The target is a DUF1871 family protein from Acidobacteriota. Its site combines acidic helical surfaces with loops that offer nonpolar side chains and exposed backbone. The binder is a nanobody. All structures and effects here are computational predictions, and real binding may differ.

Target sequence: MMDKGESRQIRVQIRHVLLDVWDPIGVKDVPNAQDEYDSYIGRVYELLMGNSPDRELAEYLFAVVRDDMGLDGAKISDMNATVKALREIQIIPVDSN

Starting nanobody: QVKLQQSGGGLVQPGGSLRLSCAASESIFSGQRMGWYRQAPGNQRELVATIFGNGSTLYADSVKGRFTISRDNAKNTVYLQMNNLEPGDTAVYYCNLARRTGPDSVGNYWGQGTQVTVSS

A model of the two together, with the target as the first chain:
């Protein structure tokens, strides 16, 4: 079972990527709206931890933009920067001593 | 399911004002995002204004300073006050509600659409 501290660390980093890189409706600088994308963190976490292909992650994010946010001008290639950033997430090592 | 009933809209001269209303069939609570979108013929749907569950707001650059979104939770209604209207604001306006329906799921609901026409 994943350490709860490690799971939370990864989920916090996913939140930051969704806000800072993805941000399809522009909330990153809106006070008190920093939780707007929190409903998507769980599925992104599952795709990352399950080693899903980049295309599957991009397709998920694209579907959210199109279907949940109603932005029908989006392209799946618009998700590439976000997918790259998500793959760069690292677990900060815990000192086992 | 939540139903969104829109009202308002119509024909107005440039510089005029309109107020759109969108009433939800169920209580709207904090934590739910509501917004207004518009679509002109031949164009993609665009986000116009959003009000978040905590009351924070966001506007498209093209409407900043002219449009105001607000909500009245006691009436289960969101409003769009549109001032200083321009011909480029002509579109069908749609109300939207995004509601969490589970830990990893969001329900997305749309109003029926309201025509706004800005013409001399």
């Amino acid at each position: 079972m994943m350490d709860k501290g490690e799971s939370r660390q990864i989920r916090v980093q996913i939140r930051h990527v969704l806000l800072d890189v993805w941000d399809p409706i522009g909330v990153k600088d809106v006070p008190n709206a920093q939780d707007e994308y929190d409903s998507y963190i769980g599925r992104v976490y599952e795709l990352l931890m399950g080693n899903s292909p980049d295309r599957e992650l991009a397709e998920y994010l694209f579907a959210v933009v199109r279907d949940d946010m109603g932005l029908d001008g989006a392209k799946i290639s618009d998700m590439n920067a976000t997918v790259k950033a998500l793959r760069e997430i690292q677990i900060i090592p815990v000192d086992s001593n | 399911q939540v139903k969104l009933q829109q009202s308002g809209g119509g024909l107005v001269q440039p510089g005029g004002s309109l107020r759109l209303s969108c009433a939800a069939s169920e209580s709207i609570f904090s934590g739910q995002r509501m917004g207004w979108y518009r679509q002109a013929p031949g164009n993609q749907r665009e986000l116009v204004a959003t009000i978040f569950g905590n009351g924070s707001t966001l506007y498209a650059d093209s409407v900043k300073g002219r449009f105001t979104i607000s909500r009245d939770n006691a009436k289960n209604t969101v409003y769009l006050q549109m001032n200083n209207l321009e011909p480029g604001d002509t579109a069908v306006y749609y109300c939207n509600l995004a509601r969490r329906t589970g830990p990893d799921s969001v329900g997305n609901y749309w109003g029926q659409g309201t025509q706004v026409t800005v013409s001399s």

Numbering is sequential along each chain, with no antibody scheme applied. At the start, the nanobody's CDR2 and framework L47 lie against the target's loop from I25 to A33. R33 in CDR1 forms a salt bridge with target E36, while CDR3 and other framework residues meet the target from D67 to G73. All mutations are in the nanobody, and each mutant is made from, and compared with, the best design so far.

The first mutant changes N to Y at position 54 and S to L at position 56, both in CDR2. N54 packs on target N32 and hydrogen bonds to its backbone, and S56 bonds to the backbone of P31. Computed binding goes down, so the starting design stays. The mutant has no reliable pose, but small polar groups may suit this loop edge better than these bulky replacements.

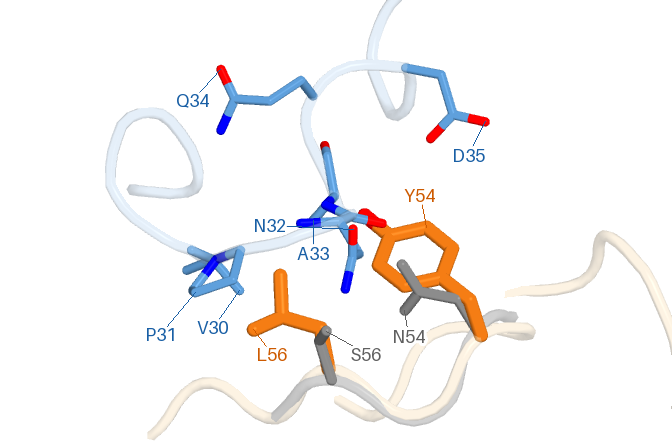
N to Y at 54 and S to L at 56, overlaid on the earlier pose, with old side chains gray, new ones orange and target residues V30 to D35 blue. Each close-up shows one of several predicted models, with close polar atoms joined by dashes; the description keeps to bonds found in a majority of the models.

Also in CDR2, S to W at position 56 is paired with T to S at position 57. S56 bonds to the target's P31 backbone, and T57 only grazes V30. The pair is predicted to weaken binding and is dropped. The new contacts are uncertain. Tryptophan may be too large here, though the two mutations cannot be separated.

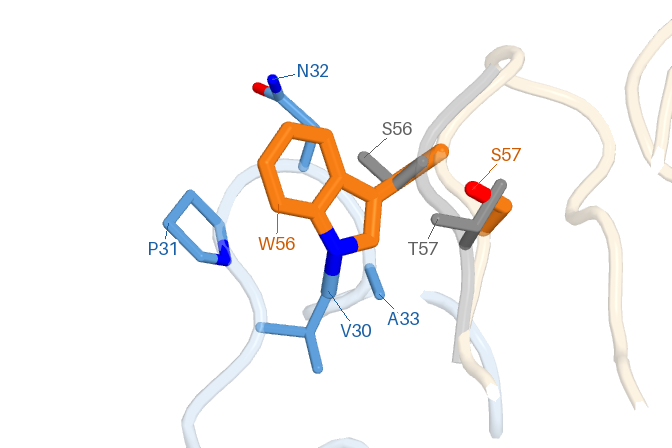
S to W at 56 and T to S at 57, near target V30, P31, N32 and A33.

F to T at position 52 replaces a CDR2 ring that packs on target I25, V27, V30, A33 and E36. The modelled interaction gets weaker, and F52 stays. No dependable pose emerges, but a short, polar threonine probably leaves this largely nonpolar patch uncovered.

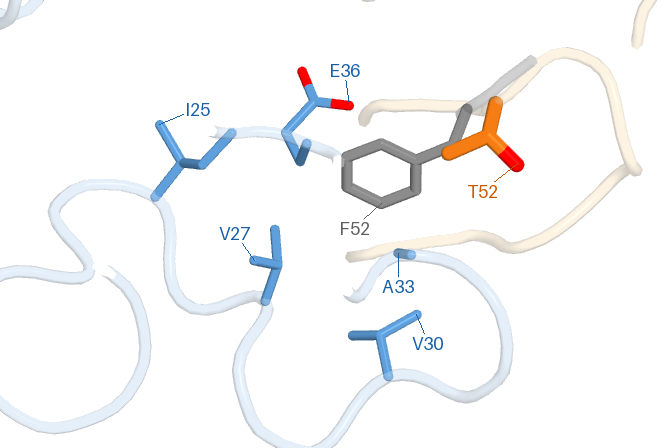
F to T at 52, overlaid on the earlier pose, with target I25, V27, V30, A33 and E36.

F to I at position 52 puts a branched hydrocarbon in place of the same ring. This is predicted to be damaging and is set aside, again without a clear pose. Together, the two substitutions suggest that hydrophobicity is not enough and that the patch favors phenylalanine's reach or flat shape.

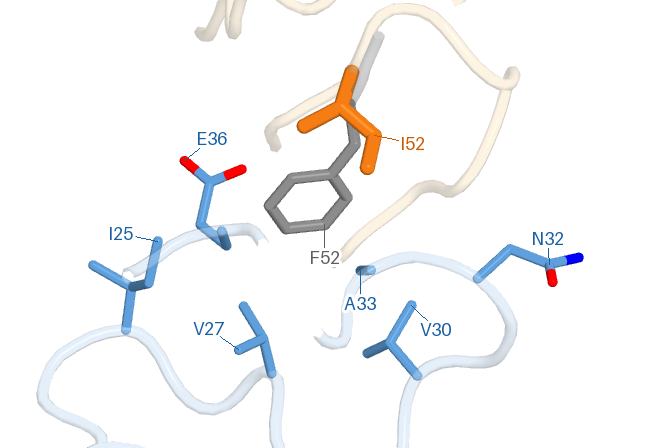
F to I at 52, overlaid on the earlier pose, with target I25, V27, V30, A33 and E36.

The next mutant combines L to F at position 58 in CDR2 with R to Y at position 100 in CDR3. L58 packs on target G26, and R100 lightly touches D35 and S39. The complex is predicted to be destabilized, and neither mutation is kept. With the pose unresolved, crowding at G26 and the loss of a positive charge beside an acidic surface are both possible causes.

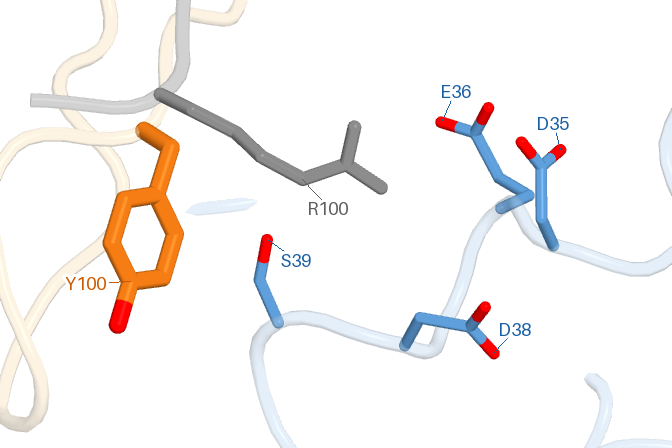
R to Y at 100, overlaid on the earlier pose, near target D35, E36, D38 and S39.

Q to N at position 32 shortens a CDR1 side chain that has no steady contact with the target. Computed binding goes up, and this becomes the best design so far. The new asparagine makes no steady contact either, so its contacts do not explain the gain. It might influence the loop carrying the nanobody's R33.

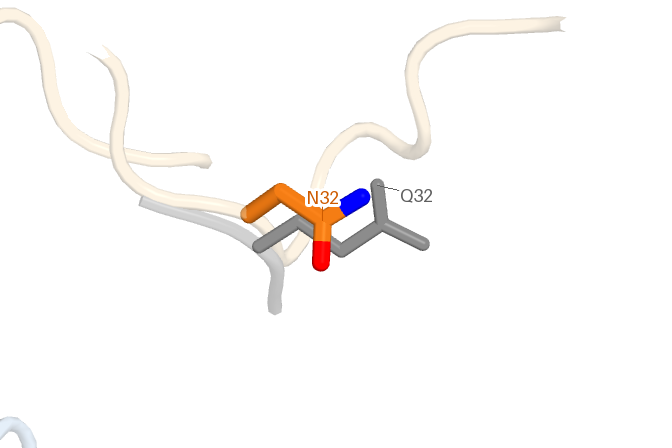
Q to N at 32, with no target residue close enough to draw.

In CDR3, R to P at position 100 comes with P to R at position 103. R100 now hydrogen bonds to target S39, which P103 just brushes. The swap is predicted to weaken binding and is discarded. Its pose is uncertain. Net charge is unchanged, so the position of the arginine, or the proline's constraint on the loop, probably matters.

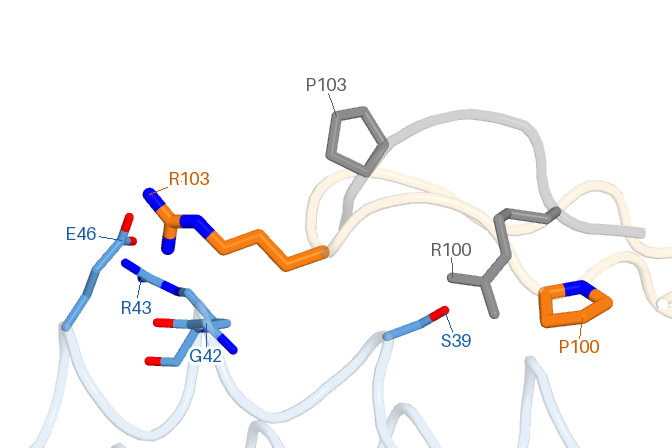
R to P at 100 and P to R at 103, overlaid on the earlier pose, near target S39, G42, R43 and E46.

N to G at position 108 removes a CDR3 side chain from a residue that packs on target D68 and bonds to the backbone of D67. The modelled interaction weakens, so N108 stays. The mutant cannot be placed reliably, but glycine offers little to pack with and may loosen the loop.

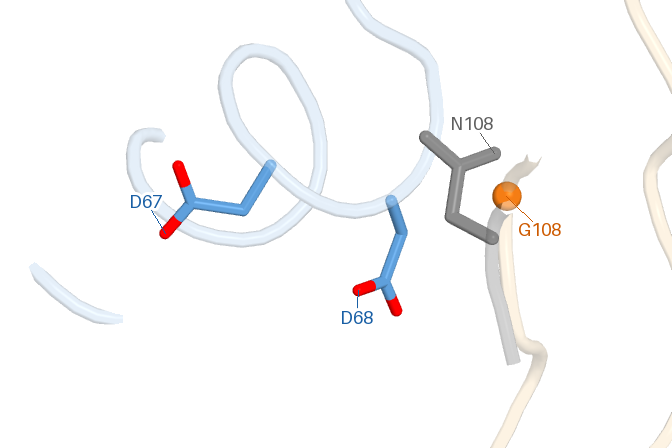
N to G at 108, beside target D67 and D68.

L to T at position 58 is combined with A to G at position 98 in CDR3. L58 now rests on target I25, G26 and V30, while A98 grazes D68. Computed binding falls sharply, and the mutant is dropped. There is no trustworthy pose. Both mutations remove nonpolar surface, and either could be responsible.

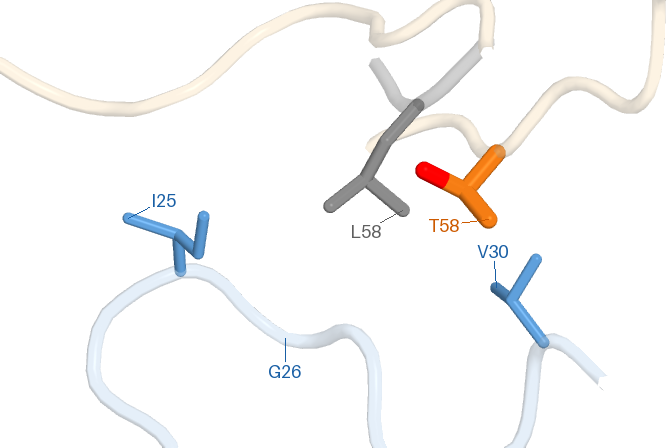
L to T at 58, beside target I25, G26 and V30.

Another CDR3 mutant carries A to L at position 98 and N to T at position 108. Both old residues meet target D68, A98 only faintly, and N108 also bonds to the D67 backbone. The pair is predicted to strengthen binding greatly and becomes the best design so far. L98 packs on D68, while T108 only skims D67 and D68. Elsewhere in the nanobody, V106 gains packing on D68, R45 bonds to the target's G70 backbone, and R33 bonds to the D68 backbone but stops packing on E36. A closer fit around D68 may explain the gain, though neither mutation can take sole credit.

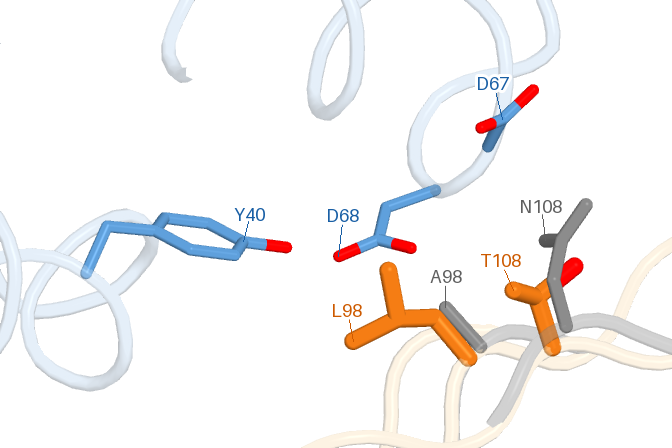
A to L at 98 and N to T at 108, near target Y40, D67 and D68.

G to V at position 107 adds a side chain at a CDR3 position with no steady target contact. It is predicted to be tolerated, with no real gain, and is not carried forward. V107 does not engage the target either. The nanobody's R33 loses its bond to the D68 backbone, which suggests that this bond is dispensable.

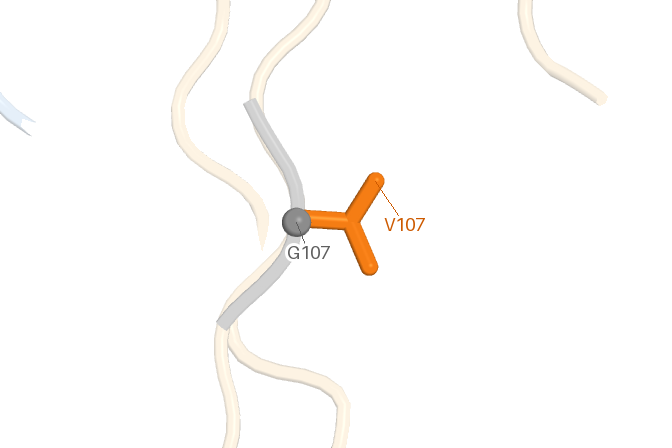
G to V at 107, with no target residue near enough to show.

L to N at position 98 is paired with D to H at position 104, also in CDR3. L98 packs on target D68, and D104 lightly touches S39 and G42. The modelled interaction gets much weaker, and both are discarded. N98 bonds to the D68 backbone, and H104 grazes D38 and S39. The new bond may not repay the cost of burying a polar amide, but the histidine could also be at fault.

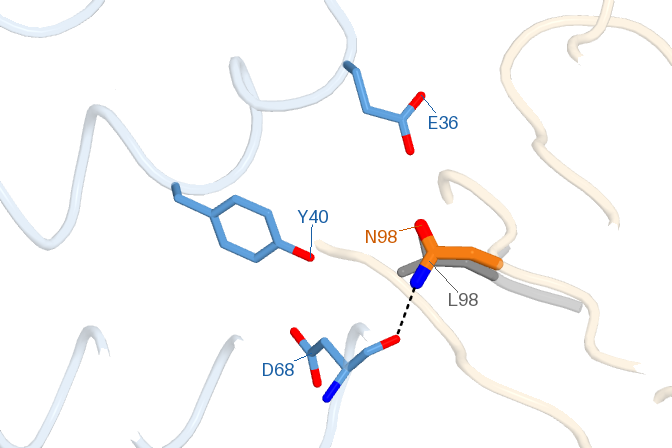
L to N at 98, near target E36, Y40 and D68.

In CDR2, N to S at position 54 comes with L to Q at position 58. N54 packs on target N32 and bonds to its backbone, and L58 packs on G26 and V30. The mutant is predicted to be very damaging and is dropped. Its contacts cannot be read reliably. Serine may fall short of N32, and glutamine brings a polar group to a nonpolar contact.

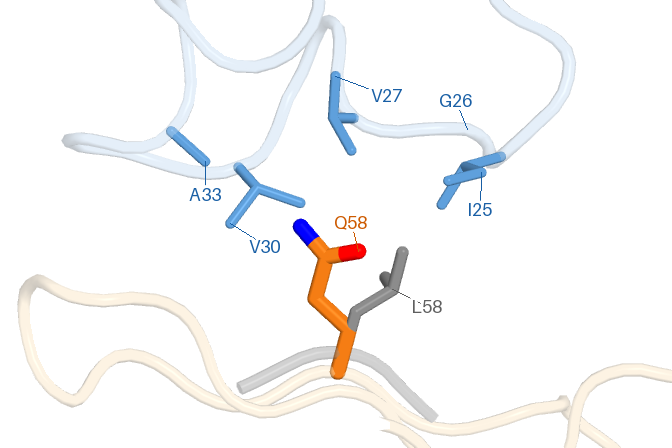
L to Q at 58, overlaid on the earlier pose, with target I25, G26, V27, V30 and A33.

The next mutant has L to G at position 58 and L to I at position 98. These leucines cover target G26 and V30, and D68, respectively. Computed binding drops steeply, so both leucines stay. No convincing pose is found. Glycine would leave the target loop uncovered, and isoleucine's branch near the backbone might fit poorly.

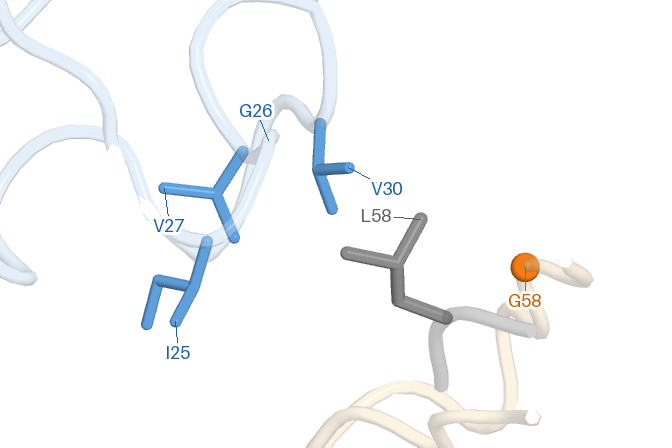
L to G at 58, beside target I25, G26, V27 and V30.

S to A at position 56 is combined with L to A at position 98. S56 bonds to the target's P31 backbone, and L98 packs on D68. Computed binding is essentially unchanged, and the best design so far stands. A56 brushes V30 and N32, and A98 barely reaches D68. The nanobody's V106 gains packing on Y40, T108 bonds to the D68 backbone, and R33 trades packing on I25 for E36, while F52 and L58 lose their packing on V30. These shifts may offset one another, and neither the serine's bond nor L98 appears essential.

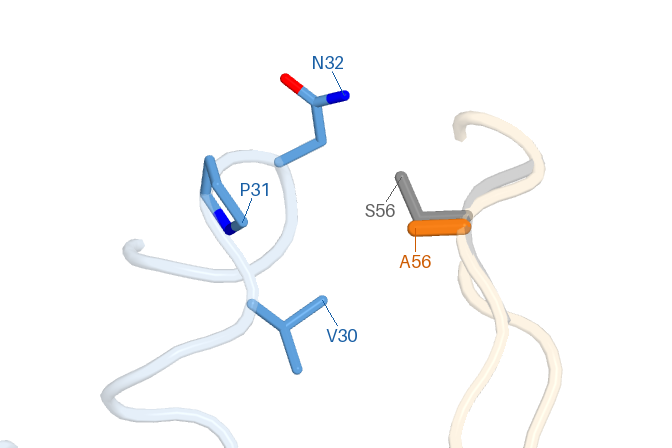
S to A at 56, near target V30, P31 and N32.

F to T at position 29 in CDR1 is paired with S to A at position 56. F29 has no steady target contact, and S56 bonds to the P31 backbone. The pair is predicted to stabilize the complex, and both are kept. T29 makes no steady contact, A56 lightly touches V30 and N32, and the nanobody's F52 no longer packs on V30. The contacts do not explain the gain, and neither mutation is tested alone.

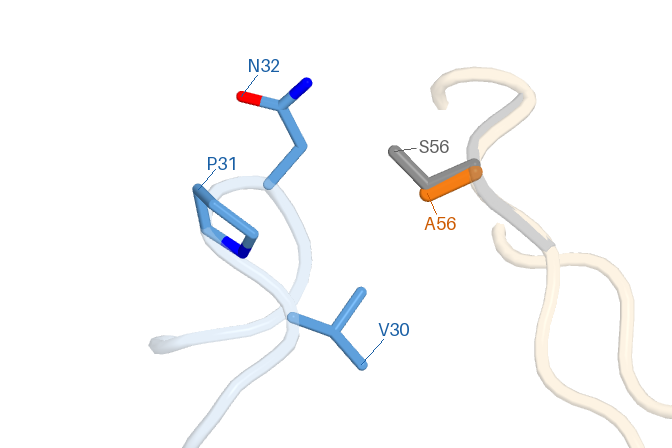
S to A at 56, beside target V30, P31 and N32.

This mutant is the best design overall, carrying T29, N32, A56, L98 and T108. Its predicted binding is far stronger than the start's, and its modelled interface is moderately confident.

Final nanobody: QVKLQQSGGGLVQPGGSLRLSCAASESITSGNRMGWYRQAPGNQRELVATIFGNGATLYADSVKGRFTISRDNAKNTVYLQMNNLEPGDTAVYYCNLLRRTGPDSVGTYWGQGTQVTVSS

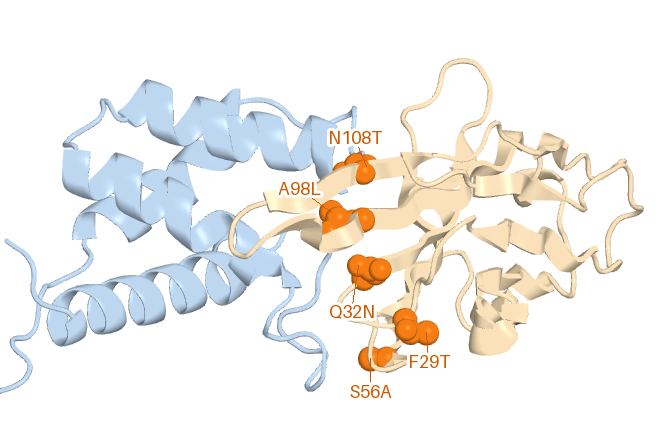
The final complex, with the target pale blue, the nanobody pale orange and side chains that differ from the start as orange spheres.

Against the target's I25 to A33 loop, the predictions favor an aromatic F52, leucine at 58 on G26 and V30, and N54 bonding to the N32 backbone, with a small residue at 56. Every mutant altering 54 or 58 lowers computed binding, although each includes a second mutation. The acidic surface appears to suit arginines, with R33 pairing with E36 and R100 with D35 in the final model. Around D68, the favored arrangement is nonpolar packing from L98 and V106 together with T108, though alanine at 98 is tolerated alongside A56. Framework Y37, Q44, R45 and W110 meet target M69 to G73, and L47 covers I25, but none of these is tested. The predictions argue against smaller side chains at 52 and glycine at 108 and, less directly, against bulk at 56, small or polar residues at 58, and moving the arginine away from 100.